# Mutating an antibody Fv against the GIY-YIG domain of UvrC

The target was the GIY-YIG domain of UvrABC system protein C from Pseudomonas paraeruginosa.

Target sequence: NRPGVYRMFDADAKLLYVGKAKSLKKRLASYFRKSGLAPKTAALVVRIAQVETTITANETEALLLEQTLIKEWRPPYNI

Starting Fv: VH: QITLKESGPTLVKPTQTLTLTCTFSGFSHSILVLRMSWIRQPPGKALEWLALIFGQDNKKNNPSLKSRLTVTKDTSKNQVVLTMTNMDPVDTATYYCARQGPRHSFDYWGQGTLVTVSS VL: DIQMTQSPSSLSTSVGDRVTITCRASQGIRNELAWYQQKPGKAPKLLIYEASSLESGVASRFSGSGSGTDFTFTISSLQPEDVATYFCQQYYKAHSTFGQGTKLEIK

Modelled complex:
């Protein structure tokens, strides 16, 4: 239940998506429900092979870390 | 600016274990998604990919060598370490560490270190 | 493993000539192919990524094309400093593989 940043990689170690959450556990669980996913999110989920998390001291640090990673690496599932 | 540098022994006897260290700098928080590979080139021959470490500690090894290879990362020292067991003269090569950047090609390379395996 | 086959293995030509090197992948790799230049005793230098995109700081005489399995690398007008070995690389899979190289010389 801590704030942080998560990263999703495919089977070939390519970075698919970077996200942040107030609760990493709750946010990650929402990706793997049976139904109700938007088409783009469902397409992401079928590609995920590895997920990593980093706990941050607070939500502000999670936001800054997320923005830094997205700006530099431009993962395909981030807008 | 991003830099990579390989270090370790230049001469190894057959059957010994090789340990090479890649020291990198110029990465901020991108280290969490960094993709680093070890690649070797025998004299006059093609490059051969050996191993990849990505994210915090996820790894992939060349299947033809996988039991001989261990790759680890120490983010506090900005280092990636390759260990290769049971060295043989055919393993004589220049060993490189290289980064796979946002476009996934190898955009930064170390200078390489020649490792000779002989009695 | 995805095999990368380059042609020719060596080439000798004149300053100002157009140089063409080809690379064939043993299976489709979309556009996930790079071209590198390597001079003796030096690490490879990335020239082209995504089959046709020029890396920053690389001279515009270098270009690439192709997708799927067949790829071409071109130097529009050969310069003396282009003497090197050139090779392709697929990064479609984590297990990256490289072409055997084309040694380019000036007559």
């Amino acid at each position: 239940n801590r704030p942080g940043v998560y990263r999703m990689f495919d089977a070939d170690a390519k970075l698919l998506y970077v996200g942040k959450a107030k609760s990493l556990k709750k946010r990650l669980a929402s990706y793997f429900r049976k139904s109700g996913l938007a088409p783009k999110t469902a397409a992401l989920v079928v590609r995920i092979a590895q997920v990593e998390t980093t706990i941050t001291a607070n939500e502000t640090e999670a936001l800054l870390l997320e923005q830094t990673l997205i700006k530099e690496w431009r993962p395909p599932y981030n807008i | 600016q991003i830099t990579l540098k390989e270090s370790g022994p230049t001469l190894v006897k057959p059957t010994q274990t090789l340990t090479l260290t890649c020291t990198f700098s110029g990465f901020s928080h991108s280290i969490l998604v960094l993709r680093m590979s070890w690649i070797r080139q025998p004299p006059g021959k093609a490059l051969e990919w050996l191993a990849l470490i990505f994210g915090q500690d996820n790894k992939k090894n060349n299947p033809s060598l996988k039991s001989r290879l261990t790759v680890t990362k120490d983010t506090s020292k900005n280092q990636v370490v390759l260990t290769m067991t049971n060295m043989d003269p055919v393993d004589t090569a220049t060993y490189y560490c290289a980064r796979q950047g946002p476009r996934h090609s190898f955009d930064y390379w170390g200078q390489g270190t020649l490792v000779t395996v002989s009695s | 493993d995805i095999q990368m086959t380059q042609s020719p293995s060596s080439l000798s030509t004149s300053v100002g000539d157009r140089v063409t090197i080809t690379c064939r992948a043993s299976q489709g790799i979309r556009n996930e192919l790079a071209w590198y230049q390597q001079k003796p005793g030096k690490a490879p230098k990335l020239l082209i990524y995504e089959a046709s995109s020029l890396e920053s700081g690389v001279a515009s005489r270098f270009s690439g094309s192709g997708s799927g399995t067949d790829f071409t690398f071109t130097i529009s007008s050969l310069q003396p400093e282009d003497v090197a070995t050139y090779f392709c690389q697929q990064y479609y899979k984590a297990h990256s593989t490289f072409g055997q190289g084309t040694k380019l010389e000036i007559k």

Heavy- and light-chain residues are prefixed H: and L:, and target residues have no prefix. Numbering is sequential along each chain and follows no antibody scheme. All structures and outcomes here were predicted by computer, and no binding was measured.

The site combined a largely hydrophobic patch (F9, L15, L65, L69 and W73), polar strand residues (R7, Q50 and E52) and a loop running from A11 to L15. The heavy chain covered the patch and strands, while the light chain met D12 and K14 in the loop.

## H:Q56D and L:Y92R

H:Q56 lay against E52 and hydrogen-bonded to it through its backbone, and the backbone of L:Y92 bonded to K14. For this variant, predicted binding was lower than for the starting design, which was retained. Both bonds survived, but each new side chain sat near a like charge, making repulsion the likely cause.

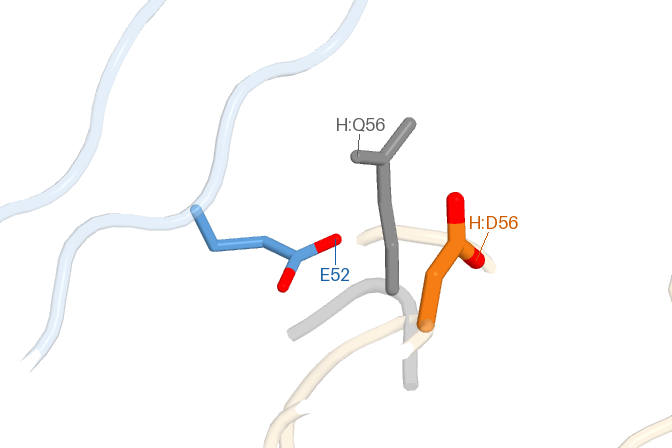
H:Q56D near E52, with the old binder overlaid on the new pose, the old side chain gray, the new one orange and the target blue. Each close-up shows one of several predicted models, with close polar atoms joined by dashes; the text follows the consensus of the predictions, so the two can differ.

## H:L32G and H:Q56N

H:L32 touched R7 and L65, and H:Q56 met E52. Predicted affinity after these mutations was reduced, and both were discarded. Asparagine added hydrogen bonds to R7 and E52, but glycine made no lasting contact. Lost packing or a looser loop may have outweighed the new bonds.

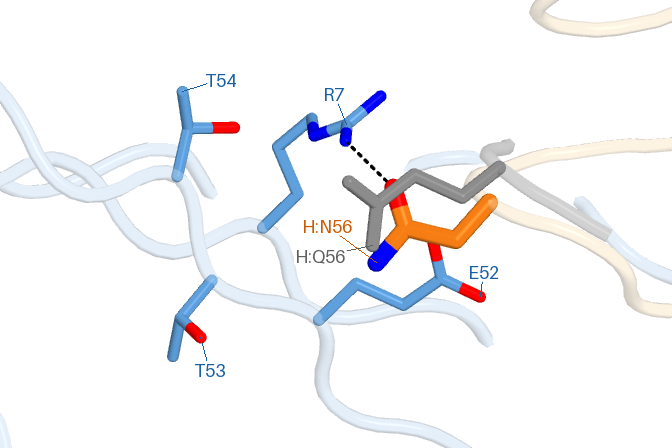
H:Q56N with R7, E52, T53 and T54.

## H:H104Y and L:A94H

H:H104 rested against K14, while L:A94 touched D12 and bonded to it through the backbone. In the prediction, this variant performed better than the starting design and replaced it. Tyrosine kept the K14 contact, reached W73 and hydrogen-bonded to the L15 backbone. Histidine added a side-chain bond to D12. Either or both may have helped anchor the target loop.

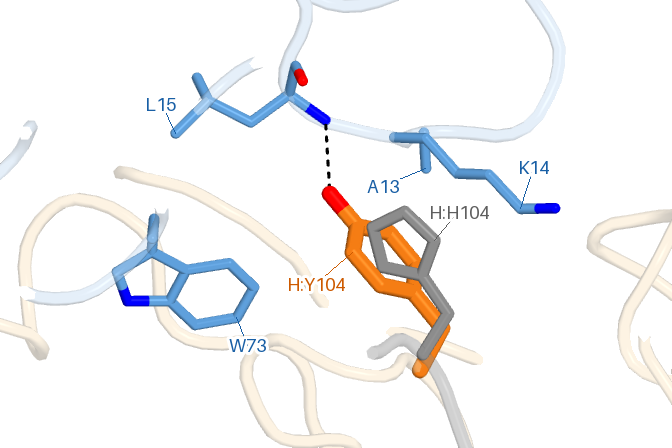
H:H104Y with A13, K14, L15 and W73.

## H:V33I and H:F54Y

H:V33 contacted L15 and W73, and H:F54 lay against F9 and A13. Here the mutations kept predicted binding steady and were not adopted. Isoleucine touched R7, F9, L69 and W73, while tyrosine reproduced the old ring's contacts. The wider reach brought no evident net benefit.

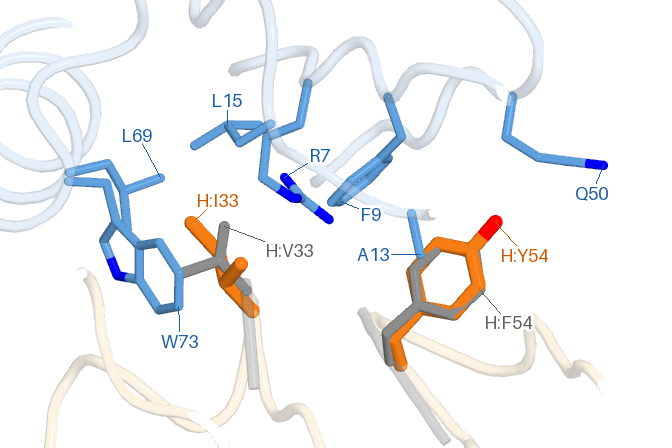
H:V33I and H:F54Y among R7, F9, A13, L69 and W73.

## H:L32D and H:V33I

H:L32 leaned on R7 and L65, and H:V33 on L15 and W73. For this pair, predicted binding was slightly higher, and both were carried forward. Aspartate bonded to R7 through its backbone, and isoleucine met L69. Elsewhere, H:R103 engaged W73 and R74, and L:K93 formed a salt bridge with D12, so the small gain may have been indirect.

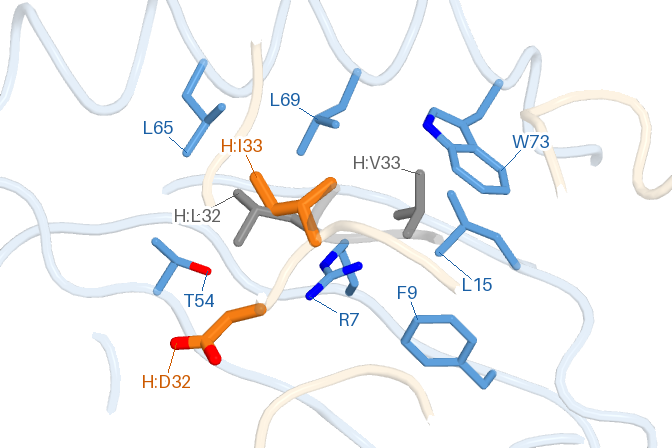
H:L32D and H:V33I among R7, L15, L65, L69 and W73.

## H:Y104F and L:H94Y

H:Y104 touched K14 and W73 and bonded to the L15 backbone, while L:H94 held D12. Computed affinity after these mutations was greatly reduced, and neither was kept. Phenylalanine preserved the packing but lacked the hydroxyl needed to bond to L15. That loss was a plausible cause, although L:Y94, which still contacted D12, could also have contributed.

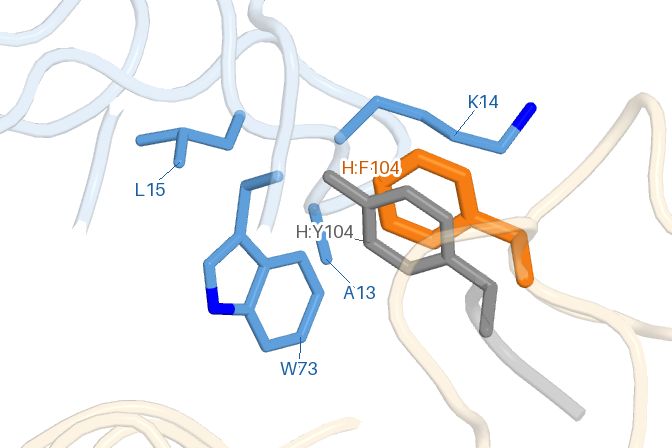
H:Y104F with A13, K14, L15 and W73.

## H:D57H and H:P102I

H:D57 only grazed E52, and H:P102 sat against E72 and W73. The variant was predicted to perform on par with the best design so far and was set aside. Histidine bonded to E52 through its backbone, and isoleucine kept proline's partners. H:R103 let go of W73 and R74, so gains and losses may have cancelled.

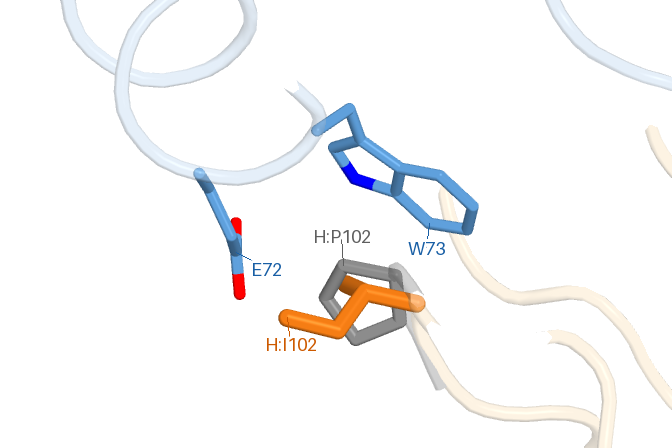
H:P102I beside E72 and W73.

## H:D32Y and H:R103Y

The backbone of H:D32 bonded to R7, while H:R103 bonded to the W73 backbone and lay against the like-charged R74. Here the mutations left modelled binding steady, and neither was adopted. H:Y32 added contacts with T54 and L65, and H:Y103 hydrogen-bonded to R74 in place of W73. Extra contact at these positions apparently counted for little.

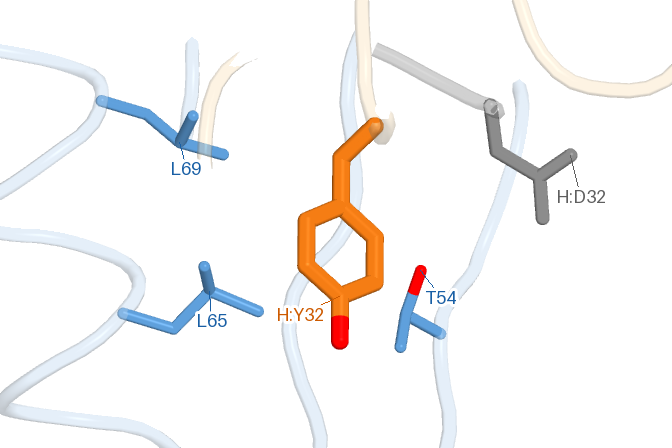
H:D32Y with T54, L65 and L69, the old binder overlaid on the new pose.

## H:I31T and H:F54Y

H:I31 had no persistent target contact, and H:F54 touched F9 and A13. For this variant, predicted binding was higher, and it became the best design so far. Threonine merely brushed L65, T68 and L69, and tyrosine kept the same partners, so direct contacts did not explain the gain. H:I33 now reached L15 and W73, suggesting a better-seated CDR-H1 loop.

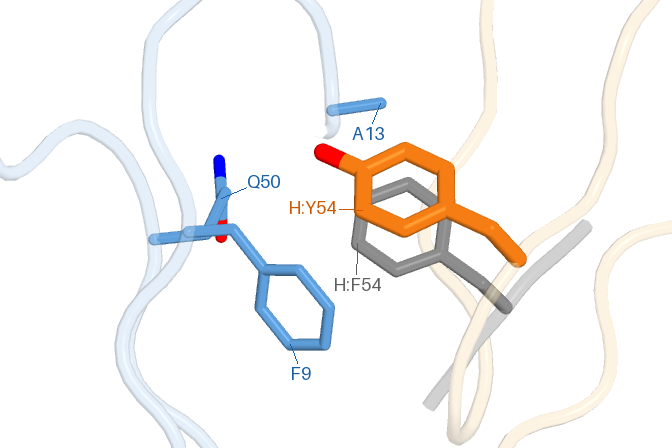
H:F54Y with F9, A13 and Q50.

## H:Y54F and L:H94A

These mutations restored the starting residues where H:Y54 met F9 and A13 and L:H94 met D12. Expected affinity after the reversions was reduced, so tyrosine and histidine stayed. Both positions kept their contacts, leaving the cause unclear, although H:I33 lost touch with L15.

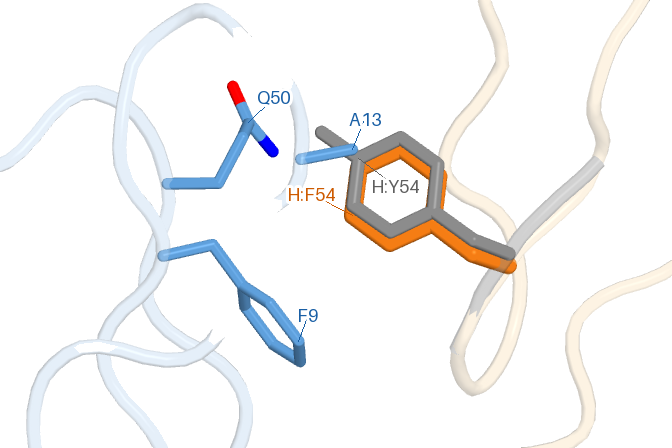
H:Y54F with F9, A13 and Q50.

## H:I33T and L:Y91W

H:I33 nestled among R7, F9, L15, L69 and W73, and the backbone of L:Y91 bonded to K14. In the model, this variant performed worse than the best design so far and was dropped. The smaller, polar threonine scarcely reached the patch, probably sacrificing hydrophobic burial. Tryptophan added contacts with D12 and K14, but the L:K93 salt bridge and the bond from H:K60 to A11 disappeared, so either mutation could have been costly.

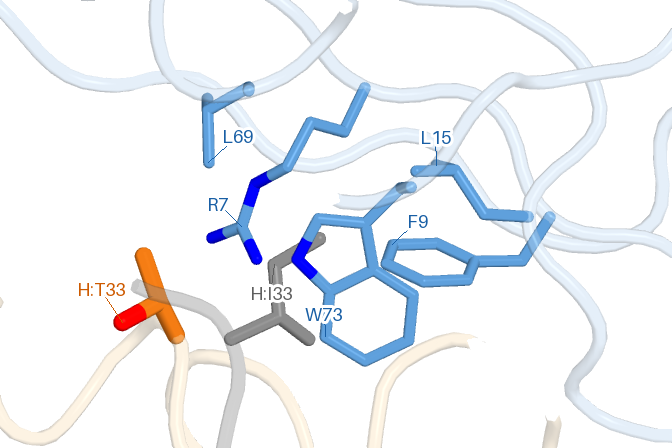
H:I33T among R7, F9, L15, L69 and W73.

## H:T31F and H:D57G

H:T31 lightly touched L65, T68 and L69, as H:D57 did E52. Here the mutations slightly lowered predicted binding and were not kept. Neither new residue held a stable contact, and H:I33 withdrew from R7, L15 and W73, perhaps because its loop shifted.

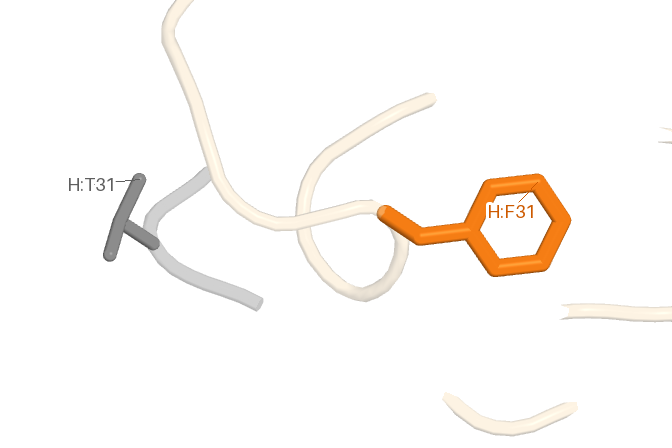
H:T31F, with the old binder overlaid on the new pose.

## H:D32V and H:Q56R

H:D32 now hydrogen-bonded to W73 and lay near the like-charged E72, while H:Q56 rested on E52 and bonded to it and to the T53 backbone. For this pair, computed binding was lower, and both were rejected. Valine contacted R7 and L69 but gave up the W73 bond. Arginine kept glutamine's hydrogen bonds but not its packing against E52. These losses, with that of the L:K93 salt bridge, may explain the decline.

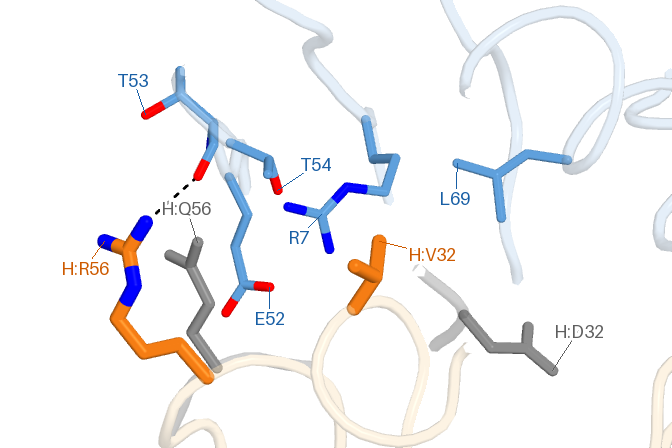
H:D32V and H:Q56R with R7, E52, T53, T54 and L69, the old binder overlaid on the new pose.

## H:R103Q and L:H94R

H:R103 sat near the like-charged R74, and L:H94 lay against D12 with a backbone bond to it. Predicted affinity after these mutations was sharply reduced, and neither was retained. Glutamine made no lasting contact, while arginine kept the D12 contacts and added a bond to the A11 backbone. These local changes did not explain so large a fall, though H:I33 again lost R7 and L15.

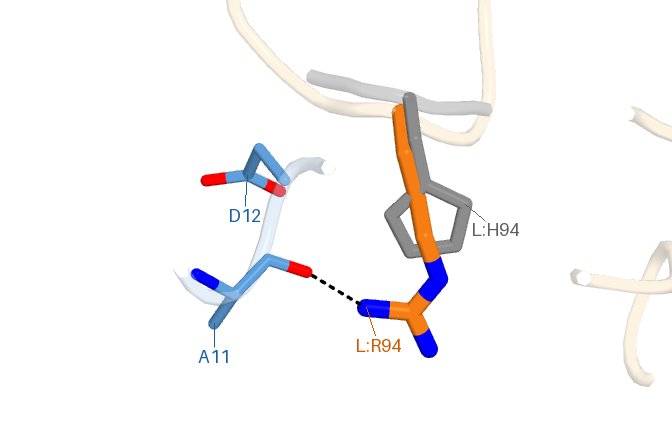
L:H94R beside A11 and D12.

## The final design and what the target wants

The best design overall carried H:I31T, H:L32D, H:V33I, H:F54Y, H:H104Y and L:A94H. It was predicted to bind far better than the starting Fv, with a confidently modelled interface.

Final Fv: VH: QITLKESGPTLVKPTQTLTLTCTFSGFSHSTDILRMSWIRQPPGKALEWLALIYGQDNKKNNPSLKSRLTVTKDTSKNQVVLTMTNMDPVDTATYYCARQGPRYSFDYWGQGTLVTVSS VL: DIQMTQSPSSLSTSVGDRVTITCRASQGIRNELAWYQQKPGKAPKLLIYEASSLESGVASRFSGSGSGTDFTFTISSLQPEDVATYFCQQYYKHHSTFGQGTKLEIK

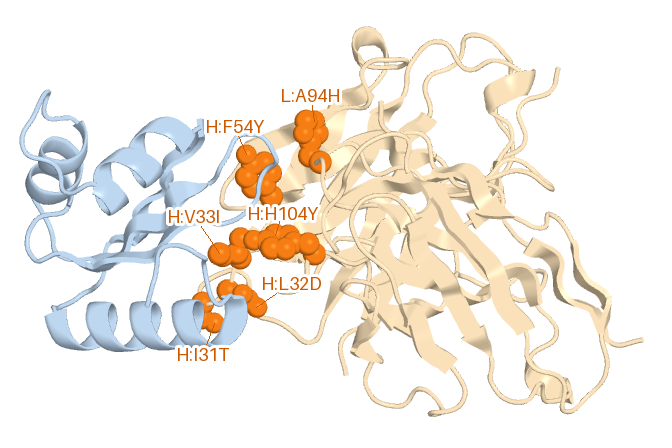
The final complex, with the target pale blue, the binder pale orange and side chains that differ from the start as orange spheres.

Because mutations always came in pairs, each residue's role remains an inference. At the hydrophobic patch, the predictions favor a branched nonpolar residue such as H:I33, together with an aromatic ring such as H:Y54 against F9 and A13. At the target loop, they favor H:Y104, whose ring meets K14 and W73 while its hydroxyl bonds to L15, and L:H94 beside D12. Every variant that replaced this histidine fared worse. Complementary charges, L:E32 for K14 and L:K93 for D12, and backbone bonds from CDR-L3 complete the hold on the loop.

Beside E52, the predictions favor keeping H:Q56, since variants with aspartate, asparagine or arginine there all lost ground. They argue against placing like charges at H:56 and L:92, making H:33 small and polar, or removing the hydroxyl of H:Y104. Added contacts alone were a poor guide to predicted affinity, and several unfavorable variants loosened H:I33 from the patch without mutating it.